The target is a HEAT repeat domain-containing protein from Aquificota, and the sequence shown may be a single domain of it. The binding site is a largely helical surface of charged and aliphatic side chains, together with a short loop and the end of the chain.

Target sequence: MDFDDKLILGLKNPITQTRMFVIELIGRRRVEKAVEHLCQLARDSEDTYELVTIFNALHAIGAQGALECMKELADRKNNHILKKHIEQLLG

The starting binder is an antibody Fv: VH: EVQLVESGGGLVQPGGSLRLSCAASGFTYSNPSMHWVRQAPGKGLEWVASISSSGSYTYYADSVKGRFTISADTSKNTAYLQMNSLRAEDTAVYYCARDDYYGVPQSLAYWGQGTLVTVSS VL: DIQMTQSPSSLSASVGDRVTITCRASQSVYKILAWYQQKPGKAPKLLIYSASTLQSGVPSRFSGSRSGTDFTLTISSLQPEDFATYYCQQLIKSPYTFGQGTKVEIK

Here is the predicted structure of the unmutated complex.
């Protein structure tokens, strides 16, 4: 199990501050295989700060799967801060 | 200097198979997403398939799902399009393309010369 | 699926003319839209990415703009080498659809 696999497991950490750090590190390392895991966490989250943190990570990864995920989530969720944030990230 | 070179096109009967290759050289970033785009004679561009830079995600146009498979061999800097159960409407010039952009936004910044696939009795 | 409706399908223009080509997305693609130029027998060439950013080596007479889901490619003063077919493409969501193309011809 490599380091990126361990980061992906960290997305299940119940401690929010730890999970936020893991999300940020996944983005900085551009861990493409984490995209669907980040997307699932975002689907299950109603925490605006977590959602914004996940979107920042998805944007940093930049793969087509990450972009598609952000669009689908922003369209589906009734969260005006997230919709404004994706406009700032993607235009 | 950067280059994409497609190969593997040719004449094939309906129901047949072909494997296209796209060899990349001269790029400083060696693991981009790769794309196949086709153009039927006298027609516009049609996106066919994409593979993400990690190879973890593949995407297909509905017209080719189940028949075509995109893959990549990063050790050879080569992407492939396996085309099975070919039909007359698959007749086109097939281009490979890649972005060279790290992060968002996405585009097809580099294109090969194309390889012709003709599906005919 | 996101449809990209490009217009006009063709136009005739003279050297020096201002040319405008439009592309409408059926839903938001943000700025994840590219413009390509294709000459007969050649591969497409990227002109503009991110709706308005000029690719390296592309002349400054080319520009792109966005208003919501409407995108515009403008050639401020048409040159003889600009007679070609132009395509837009969205890359936010698969299938990564192209517009139908706009052929620019010499009047």
């Amino acid at each position: 199990m490599d380091f990126d696999d361990k980061l992906i497991l960290g997305l299940k950490n119940p401690i929010t501050q730890t999970r936020m750090f893991v999300i940020e590190l996944i983005g900085r390392r551009r861990v493409e295989k984490a995209v669907e895991h980040l997307c699932q966490l975002a689907r299950d989250s109603e925490d605006t700060y977590e959602l914004v943190t996940i979107f920042n990570a998805l944007h940093a990864i930049g793969a087509q799967g990450a972009l598609e995920c952000m669009k689908e989530l922003a369209d589906r969720k009734n969260n005006h801060i997230l919709k404004k944030h994706i406009e700032q990230l993607l235009g | 200097e950067v280059q994409l070179v497609e190969s593997g096109g040719g004449l094939v009967q309906p129901g047949g198979s072909l494997r296209l290759s796209c060899a990349a050289s001269g790029f400083t970033y060696s693991n981009p997403s790769m794309h196949w785009v086709r153009q039927a004679p006298g027609k516009g561009l049609e996106w066919v398939a994409s593979i993400s830079s990690s190879g973890s995600y593949t995407y297909y146009a509905d017209s080719v799902k189940g028949r075509f498979t995109i893959s990549a061999d990063t050790s050879k800097n080569t992407a492939y399009l396996q085309m099975n159960s070919l039909r007359a409407e698959d007749t086109a010039v097939y281009y490979c393309a890649r972005d060279d952009y790290y992060g968002v936004p996405q585009s097809l910044a580099y294109w090969g010369q194309g390889t012709l696939v003709t599906v005919s009795s | 699926d996101i449809q990209m409706t490009q217009s006009p399908s063709s136009l005739s223009a003279s050297v020096g003319d201002r040319v405008t080509i439009t592309c409408r997305a059926s839903q938001s693609v943000y700025k994840i839209l590219a413009w390509y130029q294709q000459k007969p027998g050649k591969a497409p060439k990227l002109l503009i990415y991110s709706a308005s950013t000029l690719q390296s080596g592309v002349p400054s007479r080319f520009s792109g703009s966005r208003s919501g889901t409407d995108f515009t490619l403008t050639i401020s003063s048409l040159q003889p080498e600009d007679f070609a077919t132009y395509y837009c493409q969205q890359l936010i969501k698969s299938p990564y659809t192209f517009g139908q193309g706009t052929k620019v011809e010499i009047k």

All structures and effects on binding described here are computed rather than measured. Numbering is sequential along each chain. Binder residues are marked VH or VL, and unmarked residues belong to the target.

In the starting model, VH Ser52, Ser53 and Ser54 of CDR-H2 hydrogen-bond to Glu32. CDR-L1 reaches Lys71 and the stretch from Ile86 to Gly91, while CDR-L3 meets Gln64, Leu67 and Glu68. Each mutant is made from and compared with the reference, the best design so far, which is initially this Fv.

## Mutant 1

VH Tyr102Leu/VL Ile92Val/VL Lys93Arg ranks far lower than the reference. In the reference, VL Ile92 rests against Leu67 and Lys71, VL Lys93 forms a salt bridge with Glu72, and VH Tyr102 only grazes Arg30. Valine may shrink the nonpolar contact and arginine may alter the salt bridge, but the mutant cannot be placed reliably and the three effects are not separable.

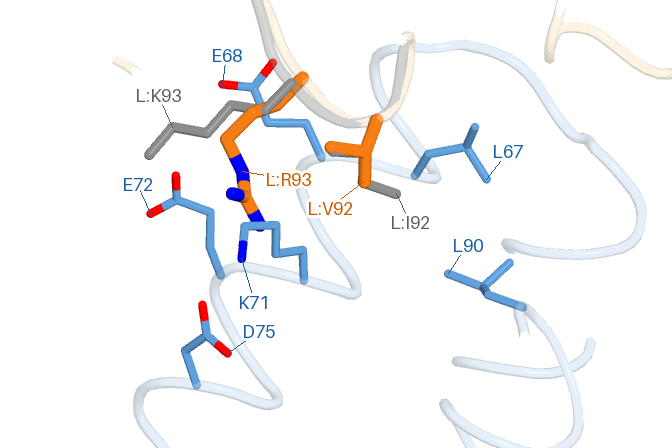
VL Ile92Val/VL Lys93Arg is overlaid on the reference pose near Leu67, Glu68, Lys71 and Glu72, with old side chains gray, new ones orange and target residues blue. Here and below, any dashes link polar atoms that lie close in one sampled model; a bond that most other predictions lack is treated as absent in the text.

## Mutant 2

VH Val104Tyr/VL Gln27Phe/VL Ser94Tyr is strongly disfavored by the calculation. Originally, VH Val104 sits just within reach of target His59 and Gly62, VL Gln27 hydrogen-bonds to Lys71, and the VL Ser94 backbone bonds to Glu68. No dependable structure emerges. Phenylalanine lacks glutamine's polar group, and three added rings may crowd the interface.

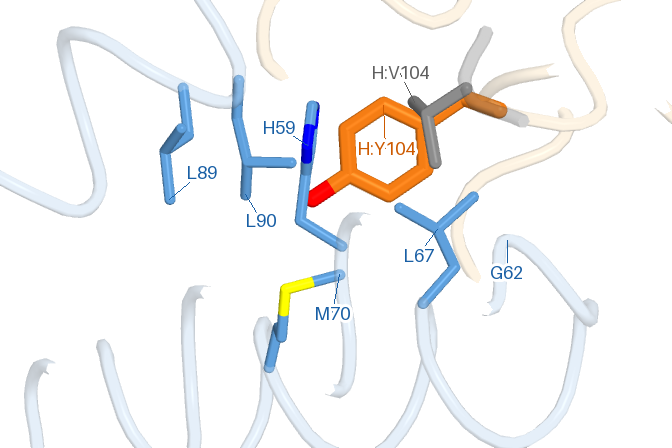
VH Val104Tyr is shown with target His59, Gly62, Leu67 and Leu90.

## Mutant 3

With VH Ser33Glu/VH Ser53Asp/VL Leu91Val, the Fv is predicted to bind much more weakly. VH Ser53 normally hydrogen-bonds to Glu32, whereas VH Ser33 and VL Leu91 make only marginal contacts around Gln64. The new geometry is uncertain, but repulsion between VH Asp53 and Glu32 is one plausible contributor.

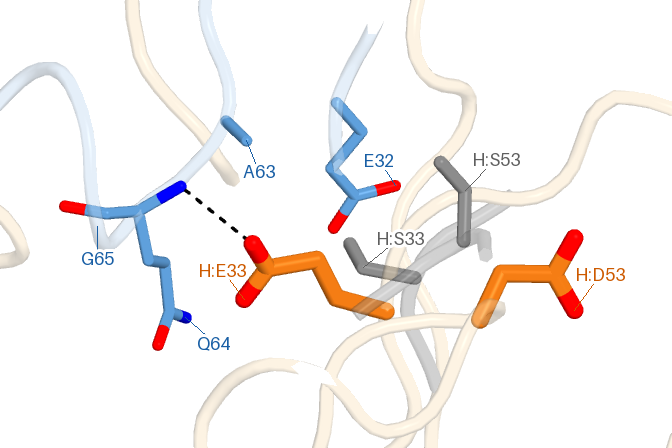
VH Ser33Glu/VH Ser53Asp appears with Glu32, Ala63, Gln64 and Gly65.

## Mutant 4

VH Tyr102Val ranks lower. Both tyrosine and valine merely brush Arg30, and the mutant gains hydrogen bonds from the VL Leu91 backbone to Gln64 and from VL Tyr96 to Glu68. These contacts do not explain the decline.

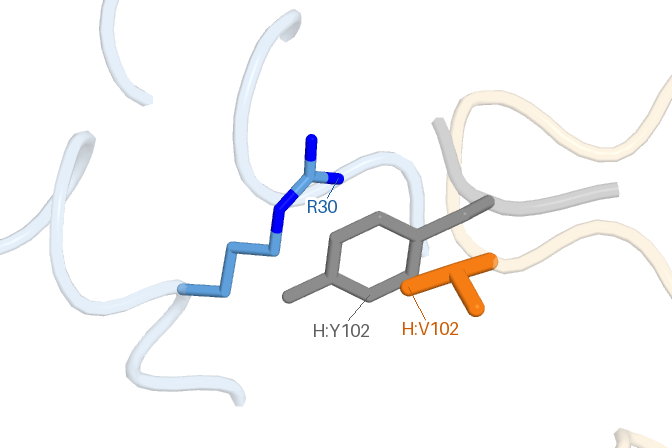
VH Tyr102Val is drawn beside Arg30.

## Mutant 5

VH Ser52Thr/VH Tyr102Asp/VH Gln106Arg is disfavored by the calculation. VH Arg106 keeps glutamine's bond to the Gly62 backbone and adds contact with Leu67, while VH Asp102 remains peripheral. However, VH positions 52 and 54 each lose a hydrogen bond to Glu32, and VH Tyr59 loses its bond to Gly65. These losses may outweigh the gains, which also include VH Tyr101 meeting Gly62.

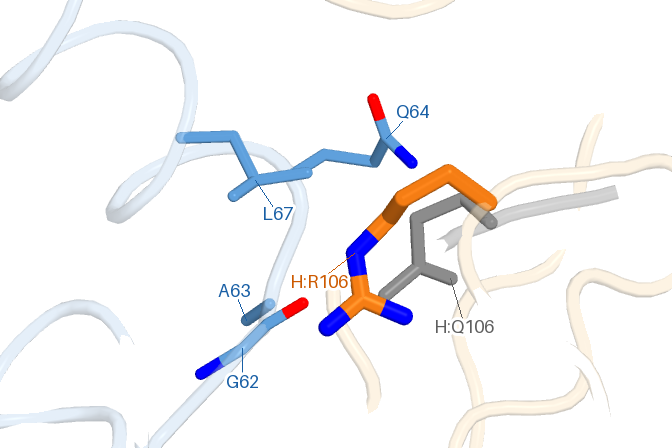
VH Gln106Arg is shown with Gly62, Ala63, Gln64 and Leu67.

## Mutant 6

After VL Tyr30Thr, the Fv is predicted to bind far more weakly. The tyrosine spans Lys71, Ile86, Glu87 and Leu90. A short, branched threonine probably cannot cover that surface, although the mutant gives no trustworthy model to confirm this.

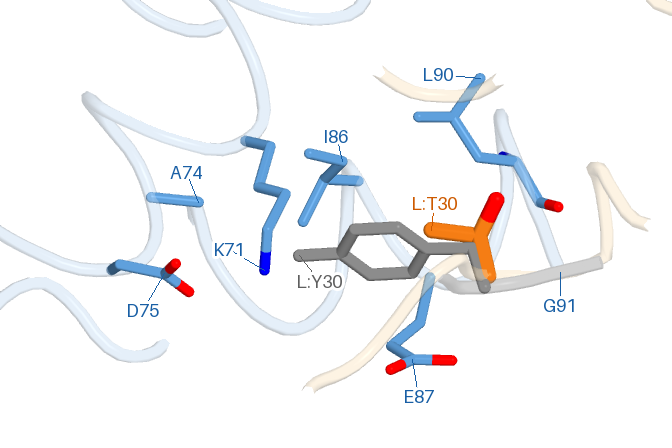
VL Tyr30Thr is overlaid on the reference pose near Lys71, Ile86, Glu87 and Leu90.

## Mutant 7

VH Ser54Ala/VH Gln106Ser/VL Ser28Tyr is predicted to bind more tightly and becomes the reference. VL Tyr28 retains the backbone bond to Lys71, and it now lies against Glu87 and hydrogen-bonds to it. VH Ala54 gives up a side-chain bond to Glu32 but keeps the backbone one, and VH Ser106 lets go of Gly62.

Elsewhere, VH Ser56 and VH Tyr57 gain contacts with Lys33, while VL Tyr30 loses its packing against Lys71 in this model. The reach to Glu87 is a plausible source of the improvement, but none of the three changes is tested alone.

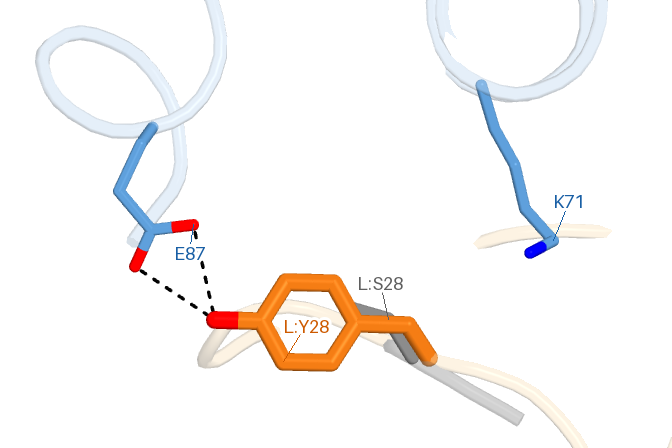
VL Ser28Tyr appears with Lys71 and Glu87.

## Mutant 8

VL Tyr96Leu is favored by the calculation and is carried into the new reference. Leucine lies against Gln64 as tyrosine does, so the differences arise at other residues. VH Ser50 gains a hydrogen bond to Gln64, VH Tyr59 closes against that glutamine, and the VH Gly55 backbone bonds to Glu32, while VL Ser94 loses a bond to Glu68. The smaller side chain may let VH settle closer to the target.

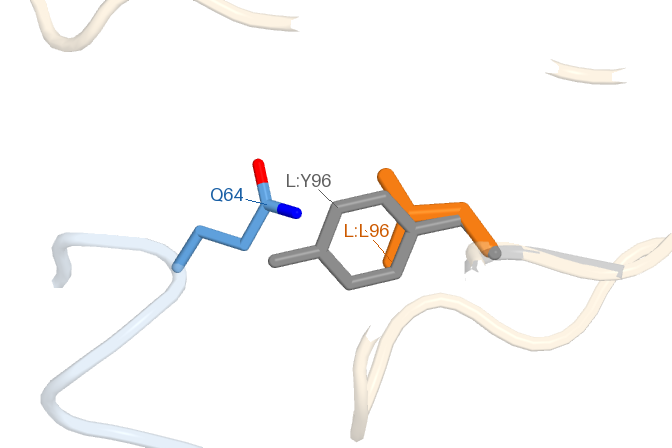
VL Tyr96Leu is drawn beside Gln64.

## Mutant 9

VH Pro105Asn ranks about level with the reference, which is retained. Proline's packing against Gly62 and Leu67 gives way to a hydrogen bond between the asparagine and Gly62 backbones. The exchange appears roughly even.

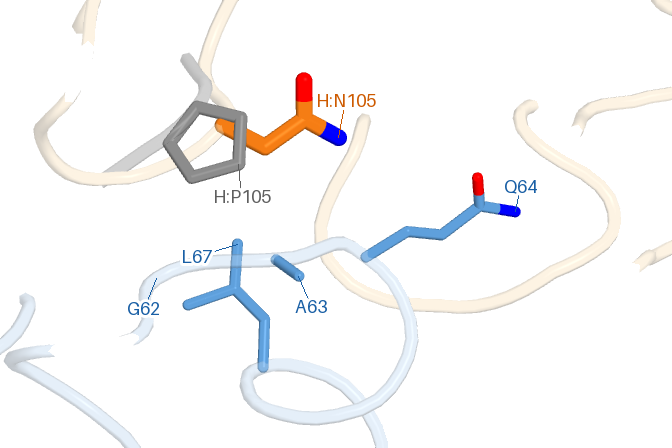
VH Pro105Asn is shown with Gly62, Ala63, Gln64 and Leu67.

## Mutant 10

Combining VH Tyr57Phe/VH Val104Ile/VL Tyr30Leu gives a mutant that ranks far lower. In the reference, VH Tyr57 hydrogen-bonds to the backbone of Lys33 and Glu36, and VH Val104 fits against target His59, Leu67 and Leu90. The changes remove a hydroxyl, enlarge a packed side chain and take away the ring covering Ile86 and Leu90. Any could contribute, and the mutant's position remains unresolved.

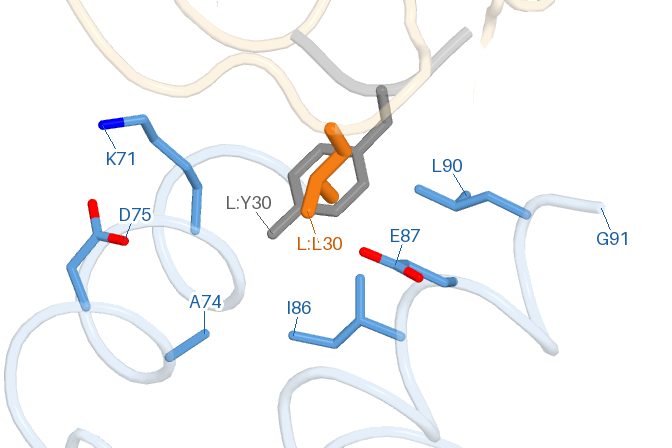
VL Tyr30Leu appears with Lys71, Ile86, Glu87 and Leu90.

## Mutant 11

VL Tyr30Phe is predicted to bind more weakly. Phenylalanine still covers Ile86, Glu87, Leu90 and Gly91 but misses Lys71, which tyrosine reaches in the current reference. VH Tyr59 also loses packing against Gly65, and VL Ser94 trades a bond to Gln64 for one to Glu68. The ring seems to supply most of this position's contact, with the hydroxyl extending it toward Lys71.

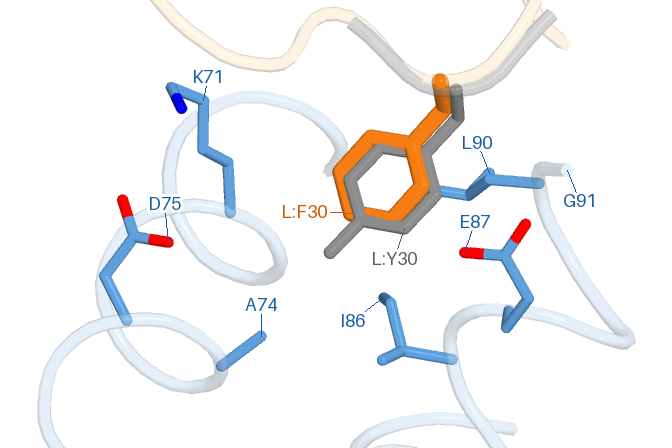
VL Tyr30Phe is shown with Lys71, Ile86, Glu87, Leu90 and Gly91.

## Mutant 12

The charge reversal VL Lys31Asp is heavily disfavored by the calculation. Lysine lies along Leu90 and Gly91 and shares a backbone hydrogen bond with Leu90. No reliable arrangement is found for aspartate, which is shorter and may be repelled by Glu87 or the nearby chain terminus.

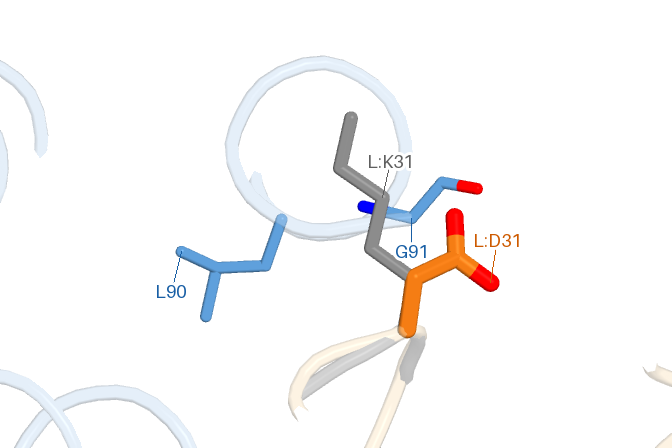
VL Lys31Asp is overlaid on the reference pose beside Leu90 and Gly91.

## Mutant 13

With VH Ser52Ile, the Fv ranks much lower. Serine sits against Glu32 and hydrogen-bonds to it. Isoleucine has no hydroxyl, and its bulk may disturb the loop around the carboxylate, though the modelled complex is too uncertain to show this. Threonine also loses the bond in mutant 5, suggesting that shape matters as well as polarity.

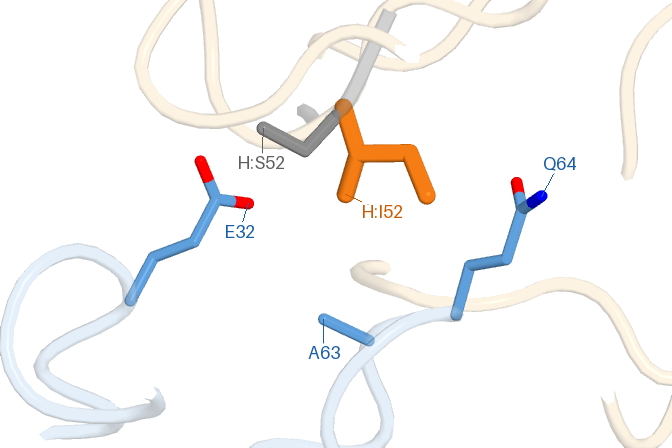
VH Ser52Ile is overlaid on the reference pose near Glu32, Ala63 and Gln64.

## Mutant 14

VH Tyr59His is disfavored by the calculation. Tyrosine covers Gln64 and Gly65 and bonds to the Gly65 backbone, whereas histidine only skims Glu68. Hydrogen bonds from VH Ser50 to Gln64, and from VH Gly55 and VH Ser56 to Glu32, also disappear. The longer tyrosine may therefore help seat CDR-H2 as a whole.

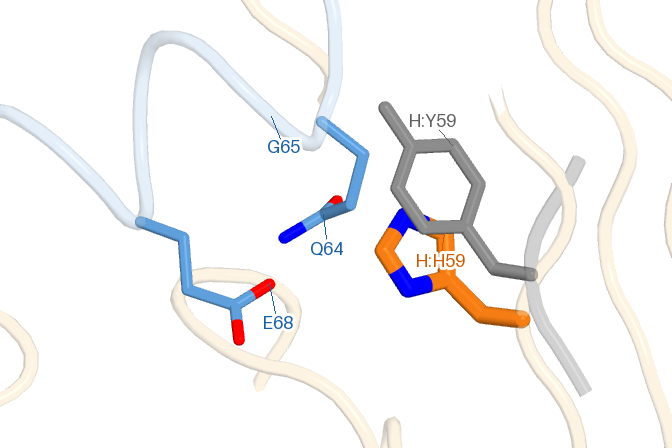
VH Tyr59His appears with Gln64, Gly65 and Glu68.

## Mutant 15

VH Tyr59Ser/VH Pro105Gln/VL Tyr30Lys is predicted to bind far more weakly. It removes the rings that cover Gln64 and Leu90, along with the proline against Gly62 and Leu67, and yields no credible placement. The result agrees with the single changes at both tyrosines, though it does not isolate either.

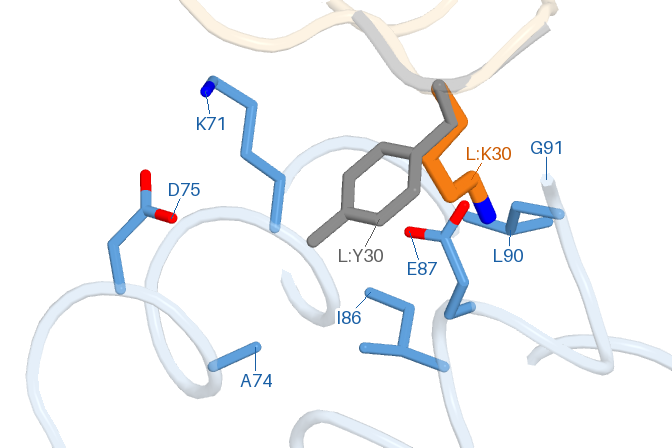
VL Tyr30Lys is overlaid on the reference pose near Lys71, Ile86, Glu87 and Leu90.

## Resulting design

The best design is mutant 8, which carries VH Ser54Ala/VH Gln106Ser/VL Ser28Tyr/VL Tyr96Leu. It ranks far higher than the starting Fv, and its interface is predicted with confidence.

Final sequence: VH: EVQLVESGGGLVQPGGSLRLSCAASGFTYSNPSMHWVRQAPGKGLEWVASISSAGSYTYYADSVKGRFTISADTSKNTAYLQMNSLRAEDTAVYYCARDDYYGVPSSLAYWGQGTLVTVSS VL: DIQMTQSPSSLSASVGDRVTITCRASQYVYKILAWYQQKPGKAPKLLIYSASTLQSGVPSRFSGSRSGTDFTLTISSLQPEDFATYYCQQLIKSPLTFGQGTKVEIK

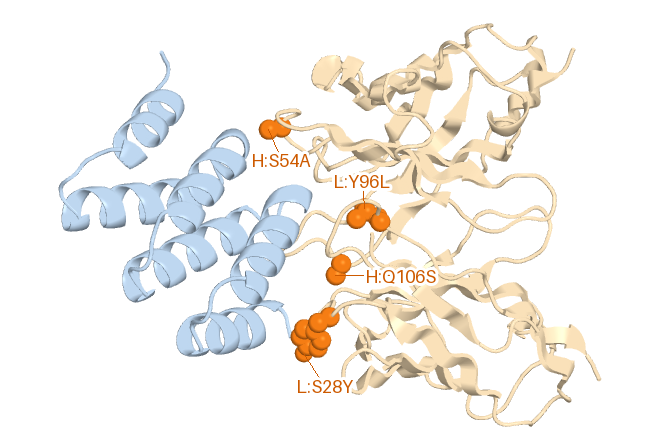
The final complex is shown with the target pale blue, the binder pale orange and side chains that differ from the start as orange spheres.

## What the predictions favor

Around Glu32, the predictions favor small residues at VH 52 to 56 that offer backbone and hydroxyl hydrogen bonds, especially VH Ser52, with VH Tyr57 packed alongside. Around Gln64, they favor tyrosine at VH 59 and leucine over tyrosine at VL 96. Nonpolar VH Val104 and VL Ile92 cover Leu67, although neither is changed alone, and VH 105 accepts proline or asparagine.

From Ile86 to Gly91, the preferred partners are VL Tyr30, with both ring and hydroxyl, and VL Lys31. VL Tyr28 adds contact with Glu87 as part of a favored combination.

The predictions argue against a bulky branched residue at VH 52, an acid at VL 31, and smaller replacements for the tyrosines at VL 30, VH 59 and, despite its faint contact, VH 102. An acid beside Glu32 also looks unfavorable, though that evidence comes only from a combined mutant.